Editing a minibinder against a Pseudidiomarina beta-ketoacyl synthase

The target was a beta-ketoacyl synthase from Pseudidiomarina, or possibly one domain of it.

Target sequence: MLMFSKAAVMAQNDDAYAQDPLQSIPASTRRRLSPYAKLLMRGVLQLLEHHPQAAKIPVVLASQHGDLHRTIKLLHELAADQPLSPTQFSLSVNNAVLGQLSILLGNTAAMTTIAAGERTFAMGWLEASLQLQQAPEVLFIYTDEPPPEPYLEHAALPERSFTFVTLLSREEGCPVRFETHQAATANTSLISAAEHLQRSITQLQATQVELCRDNQRWQWHVGG

The site centered on a helical stretch of the target carrying L68, T71, I72, L75, H76, L78 and A79. Nearby lay a loop running from Q64 to D67 and a patch around Y151 and H154. The binder was a three-helix protein of 64 residues.

Starting binder sequence: MSEELKEKLKEAVEDFKEKKKKSGGKNGEKLFKDLMKDVFRIAEKYPDESLFDVLMQVIPYLQQ

The two are predicted to dock like this:
Amino acid sequence: MLMFSKAAVMAQNDDAYAQDPLQSIPASTRRRLSPYAKLLMRGVLQLLEHHPQAAKIPVVLASQHGDLHRTIKLLHELAADQPLSPTQFSLSVNNAVLGQLSILLGNTAAMTTIAAGERTFAMGWLEASLQLQQAPEVLFIYTDEPPPEPYLEHAALPERSFTFVTLLSREEGCPVRFETHQAATANTSLISAAEHLQRSITQLQATQVELCRDNQRWQWHVGG
Amino acid sequence: MSEELKEKLKEAVEDFKEKKKKSGGKNGEKLFKDLMKDVFRIAEKYPDESLFDVLMQVIPYLQQ
Repeated sequence: MLMFSKAAVMAQNDDAYAQDPLQSIPASTRRRLSPYAKLLMRGVLQLLEHHPQAAKIPVVLASQHGDLHRTIKLLHELAADQPLSPTQFSLSVNNAVLGQLSILLGNTAAMTTIAAGERTFAMGWLEASLQLQQAPEVLFIYTDEPPPEPYLEHAALPERSFTFVTLLSREEGCPVRFETHQAATANTSLISAAEHLQRSITQLQATQVELCRDNQRWQWHVGG
Repeated sequence: MSEELKEKLKEAVEDFKEKKKKSGGKNGEKLFKDLMKDVFRIAEKYPDESLFDVLMQVIPYLQQ
């Protein structure tokens, strides 16, 4: 499946910034963002700095866990016989961060969330690729955090908190061919695959990026 | 979501509620951590279900 990428960025919690991308949004908005939402917004705002047209296009968010830390916090409050506030509940659902993004950007285009276990990154990429049949550009976002301690052992992915953002295009940018194959012998690192994609798209470097999870193998042929 | 998974989640919450009642509200933090560990162990047996969806299913059982 052939598409193009005009840009790719990553954000991690330990990134060093000359200026925090979040400083471009109102302080009242920043205060309402969870760490998960902040991670997502940093990635998106970095991409928008050089591609402002991406503020108004369809969005696909791939996230296996969503805002898991907030969800566990709400469960803790409910288990302690505290009533759920409608606001806290609405902010914990998987697409709540897309609502916050939509308002921040004034984006009324389609907002889609994909969760598919360890296949989430690849299935989100596939969904974004399919949406290019209906739109000339689609913003693909992967954002996740590992579960909080003491629950780290219960999910292998992501290896660390990160967001990956790419501006996908039907016609313009770095060519990317995405392929799915059956049966991989060993799992590979998701964050390493995302880093490789981000670098190769940004440097226009011809390469193959591979992700192997859940007995499937996905390949991105960048530049070729 | 399978009915088997829902029943296991419901049983885990019912066990938590029983232990909470017997403790008179003491040990709430430990009991919650034990509940969450049980929920995560259950979720591992159903890899096609997102962990988020499993946790969201726990909410109605805690509210009953």

All structures and binding outcomes here were computed predictions, and none was measured in an experiment. Each variant was made from the best design so far and compared with it.

1. Predicted affinity for the F32L variant went down sharply. F32, on the binder's second helix, had rested against target I72, L75, H76 and A79. Leucine reached only H76 and A79, and binder E29 lost its hydrogen bond to target H76. The aromatic ring probably covered this largely nonpolar surface in a way leucine could not. The edit was dropped.

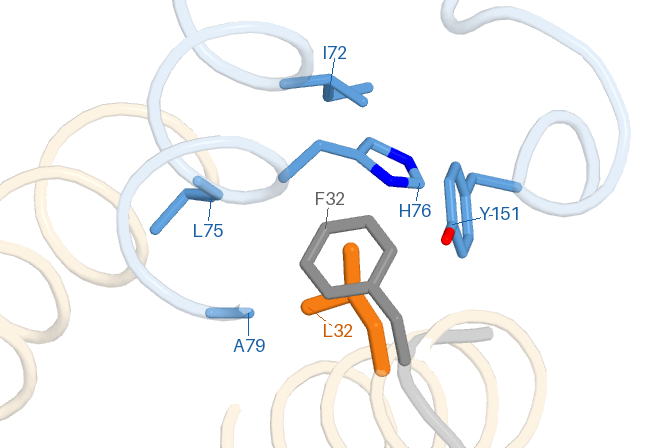
F32L beside target I72, L75, H76 and A79, with the old side chain in gray, the new one in orange and target residues in blue. Only one of the repeated predictions is pictured each time, with dashes for its possible hydrogen bonds; the discussion ignores those that don't recur across predictions.

2. Next came L62R, and the prediction was much reduced binding. L62, near the end of the binder's third helix, had touched target L78 and A79. The variant could not be placed reliably on the target, so its contacts were unknown. A long, charged side chain may have been a poor match for those nonpolar neighbors. Leucine stayed.

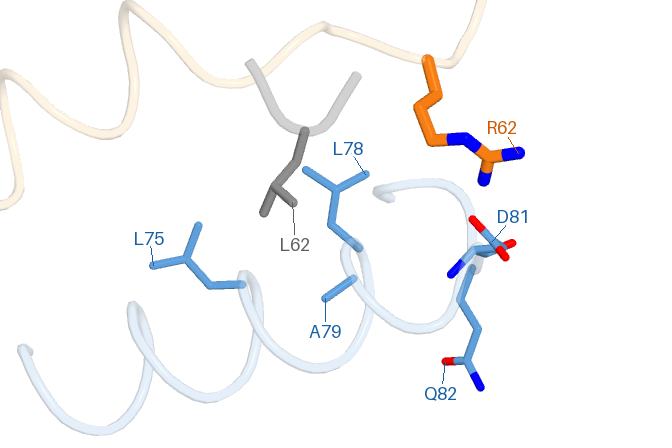
L62R laid onto the earlier design's pose, near target L75, L78, A79, D81 and Q82.

3. With K20W, modelled affinity for the target worsened. From the binder's first helix, K20 had made a hydrogen bond to the backbone of target A79 and a salt bridge with target D81. Tryptophan made neither and only grazed target A79 and A80. Its bulk apparently did not make up for the lost polar contacts, and the edit was discarded.

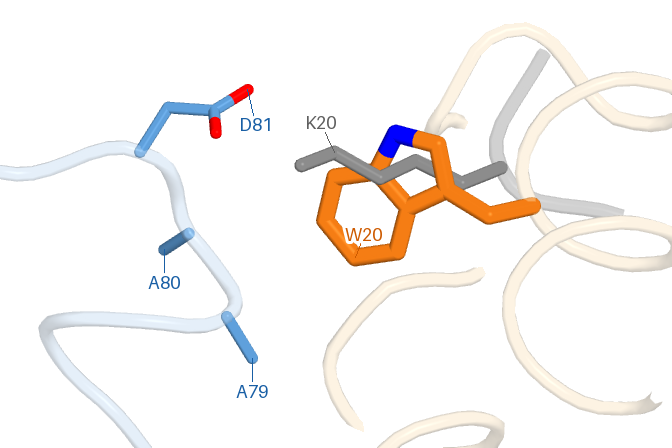
K20W beside target A79, A80 and D81.

4. D38E was expected to leave the complex essentially unchanged. Neither aspartate nor the longer glutamate made lasting contact with the target from this position on the second helix, and the charge was the same. The starting design remained the best so far.

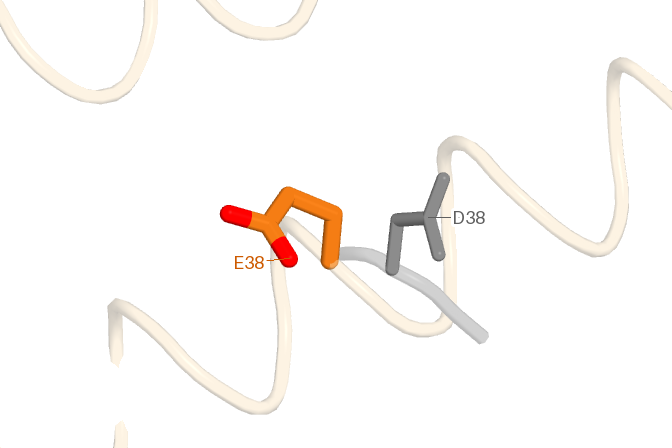
D38E, with no target residue close enough to be drawn.

5. Compared with the best design so far, the binder carrying E44H showed no real change in predicted affinity. E44, on the second helix, had leaned on target H154 and hydrogen-bonded to it, whereas histidine hardly reached it. Elsewhere, binder F40 met target P147 and binder D48 formed a salt bridge with target R119, while binder L55 left target L68. The gains and losses may have cancelled, and the edit was not kept.

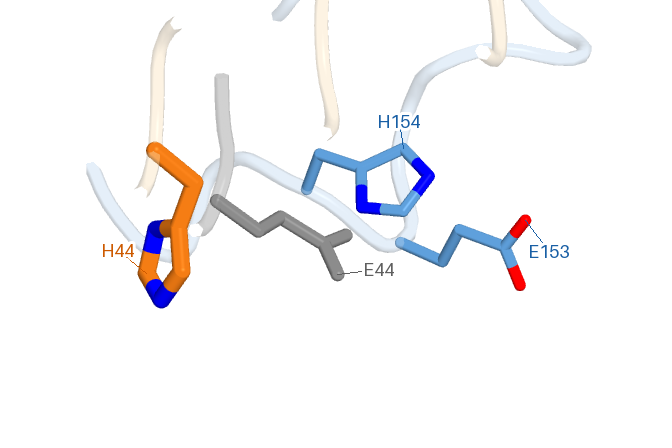
E44H beside target E153 and H154.

6. With E29A in place, computed binding stayed level. Alanine removed the hydrogen bond from the binder's second helix to target H76 and put no steady contact in its place. That bond seemed to be worth little, as often happens when water can satisfy both partners. E29 was retained.

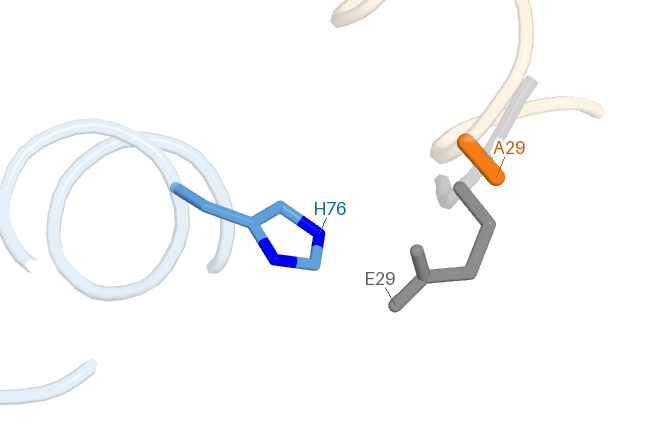
E29A beside target H76.

7. Predicted affinity for the F32G variant went down. Without the ring, the position lost target I72 and L75 and only brushed H76 and A79. Binder E29, L55 and L62 also lost their contacts with target H76, L68 and A79, respectively. This again suggested that the ring mattered, though the contacts did not explain why glycine cost less than leucine. F32 stayed.

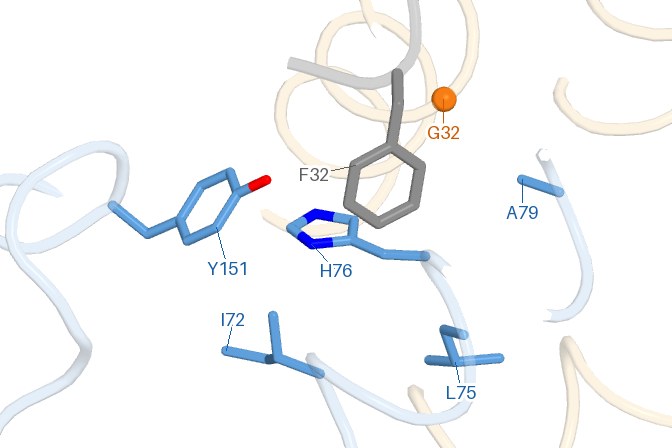
F32G beside target I72, L75, H76, A79 and Y151.

8. K33E, D38E and P60V were tried together, and the prediction was no real effect on binding. On the second helix, K33 had only skimmed target Y151, and glutamate lost that touch. Binder positions 38 and 60, the latter on the third helix, had no steady contact before or after. Binder L62 slipped off target A79 at no evident cost. None of the edits was carried forward.

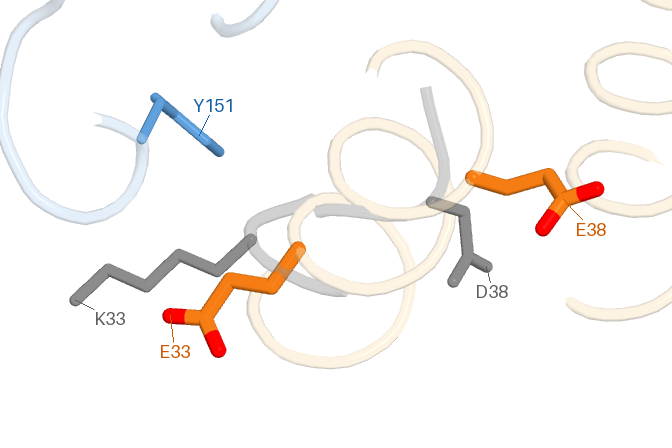
K33E and D38E, shown with target Y151.

9. With K37M, L51M and L62S combined, modelled affinity worsened. On the second helix, M37 added target P150 and H154 to lysine's contact with Y151. On the third, M51 kept target H65 and L68 and gained a backbone hydrogen bond with Q64, while S62 lost target A79 and scarcely reached L78. Shrinking binder L62 may have outweighed the gains, but no edit was isolated, and all three were dropped.

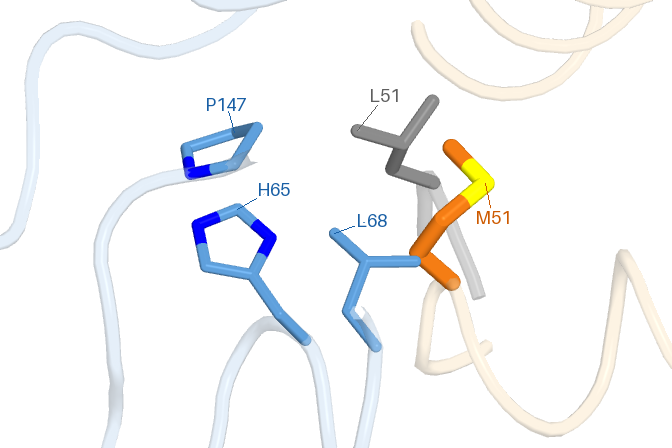
L51M beside target H65, L68 and P147.

10. K37H was expected to strengthen the complex greatly. Like lysine, histidine lay against target Y151, but it also formed a hydrogen bond to target H154. A compact ring that can both pack and hydrogen-bond plausibly suited this aromatic, partly polar patch, even though binder L55 lost touch with target L68. This became the best design so far.

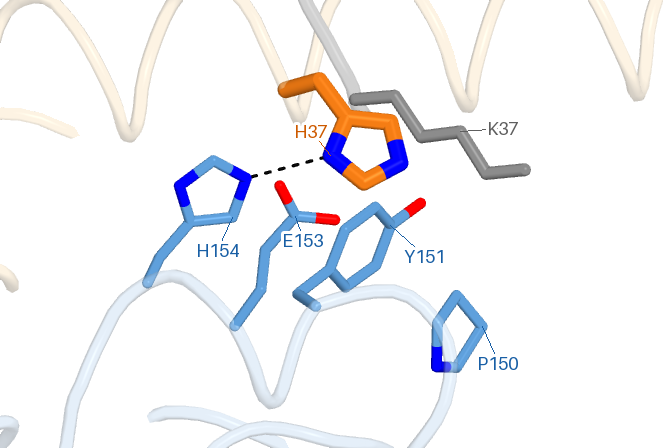
K37H beside target P150, Y151, E153 and H154.

11. Against that design, the binder carrying V58L showed no appreciable change in predicted affinity. Valine and leucine both touched target L75 from the third helix, and the extra carbon found no new partner. Valine was kept.

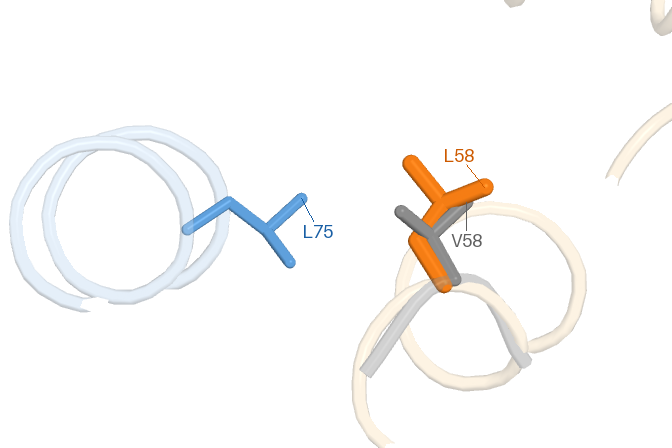
V58L beside target L75.

12. With L51T in place, computed binding rose. Threonine preserved leucine's packing against target H65 and L68 and added hydrogen bonds to H65 and the backbone of Q64. The backbones of binder E49 and F52 also bonded to that loop, and binder F40 reached target P147, while binder L62 left target A79. A small side chain with a hydroxyl probably suited the loop's exposed polar groups. L51T joined K37H in the best design so far.

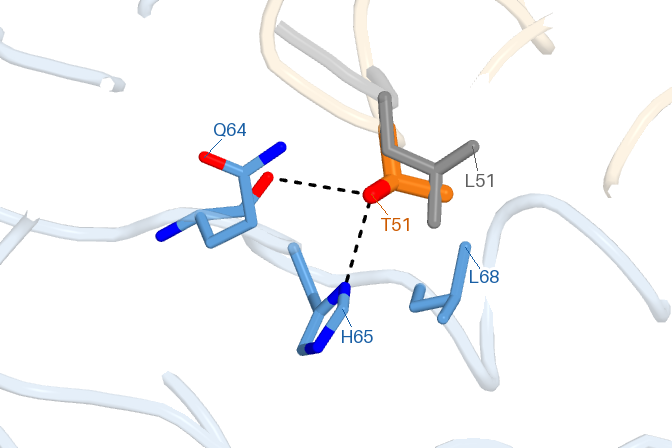
L51T beside target Q64, H65 and L68.

13. Predicted affinity for the variant with E29S, F32Y and H37R, all on the second helix, went down steeply. S29 lost target H76. Y32 gained hydrogen bonds to the target helix but stopped packing against I72, and R37 kept target Y151 but lost the bond to H154. Since E29A had been harmless, the other two edits were the likelier causes, although neither was tested alone. All three were discarded.

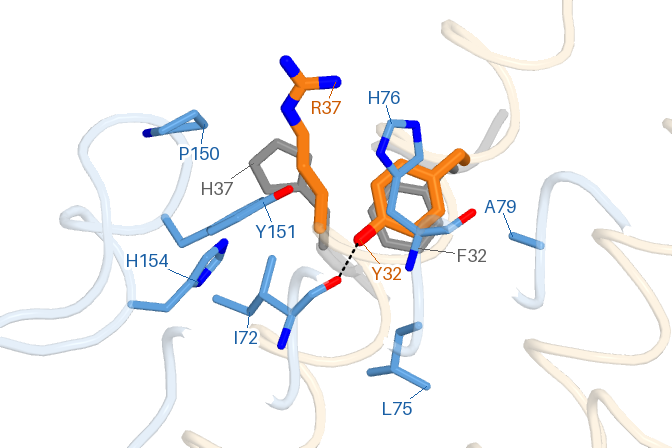
F32Y and H37R, shown with target I72, L75, H76, A79, Y151 and H154.

14. For K20R, the prediction was about the same binding. Arginine kept the hydrogen bond to the backbone of target A79 but lost the salt bridge with D81, and the backbone of binder P47 gained a bond to target Q64. Taken with K20W, this suggested that reaching A79 mattered more than the salt bridge. Lysine stayed.

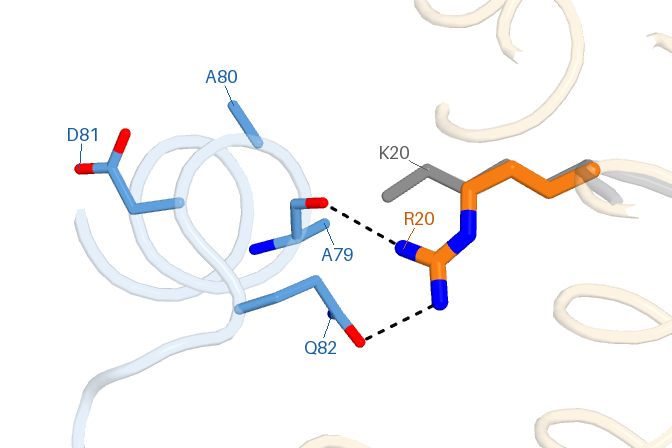
K20R beside target A79, A80, D81 and Q82.

15. With E44V, F52E and L55F together, modelled affinity improved. V44 gave up the hydrogen bond to target H154. On the third helix, E52 kept its backbone bond with target H65 and traded contact with N94 for G66 and D67, bonding to the D67 backbone. F55 lay across target L68, I72 and L75. Binder P47 gained a backbone bond with target A116, binder M36 replaced F40 against target I72, and binder E49 lost its bond to target Q64. A closer polar fit at the loop and a ring on the helix may both have helped, but the credit could not be divided. All three edits were carried forward.

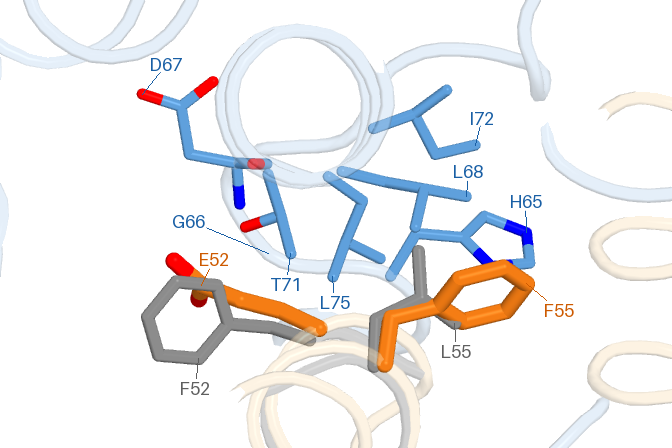
F52E and L55F, shown with target H65, G66, D67, L68, I72 and L75.

16. D48P was expected to leave the complex about as stable as before. In the loop ahead of the binder's third helix, aspartate had only grazed target A115 and A116, and proline grazed just A115. Binder P47 settled against target A116, but position 48 itself seemed peripheral. The edit was not adopted.

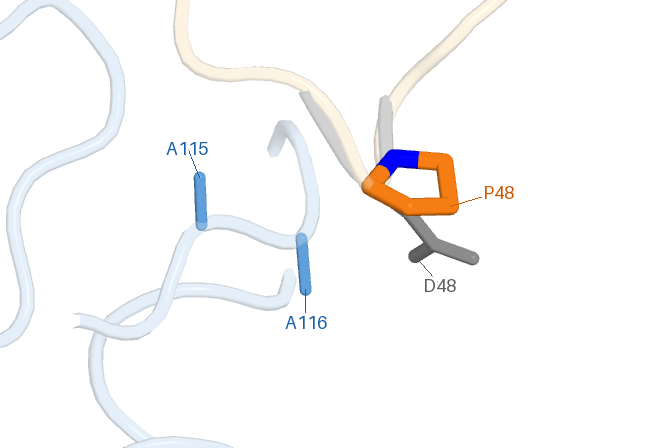
D48P beside target A115 and A116.

17. Compared with the best design so far, the binder carrying I59V showed similar predicted affinity. Both side chains touched target L78 from the third helix, so the smaller one apparently sufficed. Binder M56 picked up target L74 without clear benefit, and isoleucine stayed.

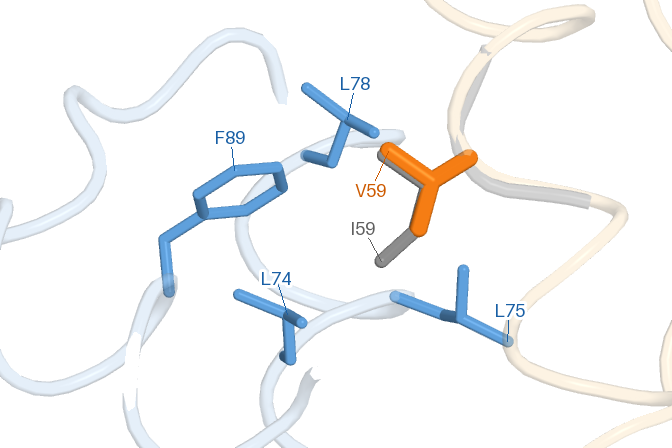
I59V beside target L74, L75, L78 and F89.

The best design overall was variant 15, carrying K37H, E44V, L51T, F52E and L55F. Its interface was modelled with confidence, and it was predicted to bind far better than the start.

Final binder sequence: MSEELKEKLKEAVEDFKEKKKKSGGKNGEKLFKDLMHDVFRIAVKYPDESTEDVFMQVIPYLQQ

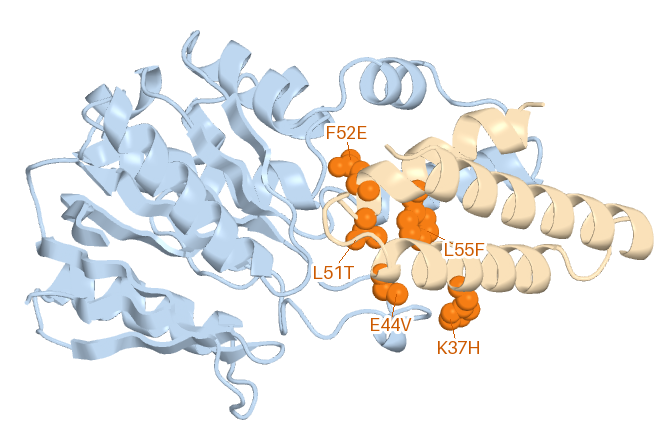
The whole final complex, with the target in pale blue, the binder in pale orange and side chains that differ from the start as orange spheres.

The predictions favored a nonpolar center over target L68, I72 and L75, built from binder F32, M36, F40 and F55, with modest aliphatic side chains at 58 and 59. Around it they favored well-placed hydrogen bonds: histidine at 37 for target H154, threonine at 51 for target Q64 and H65, and lysine or arginine at 20 for the backbone of target A79. Binder V44, E52 and F55 were favored only as a set, and positions 29, 38 and 48 tolerated the single edits tried. The changes to avoid, by these predictions, were shrinking binder F32, putting tryptophan at 20 or arginine at 62 and, less certainly, using serine at 62 or pairing tyrosine at 32 with arginine at 37.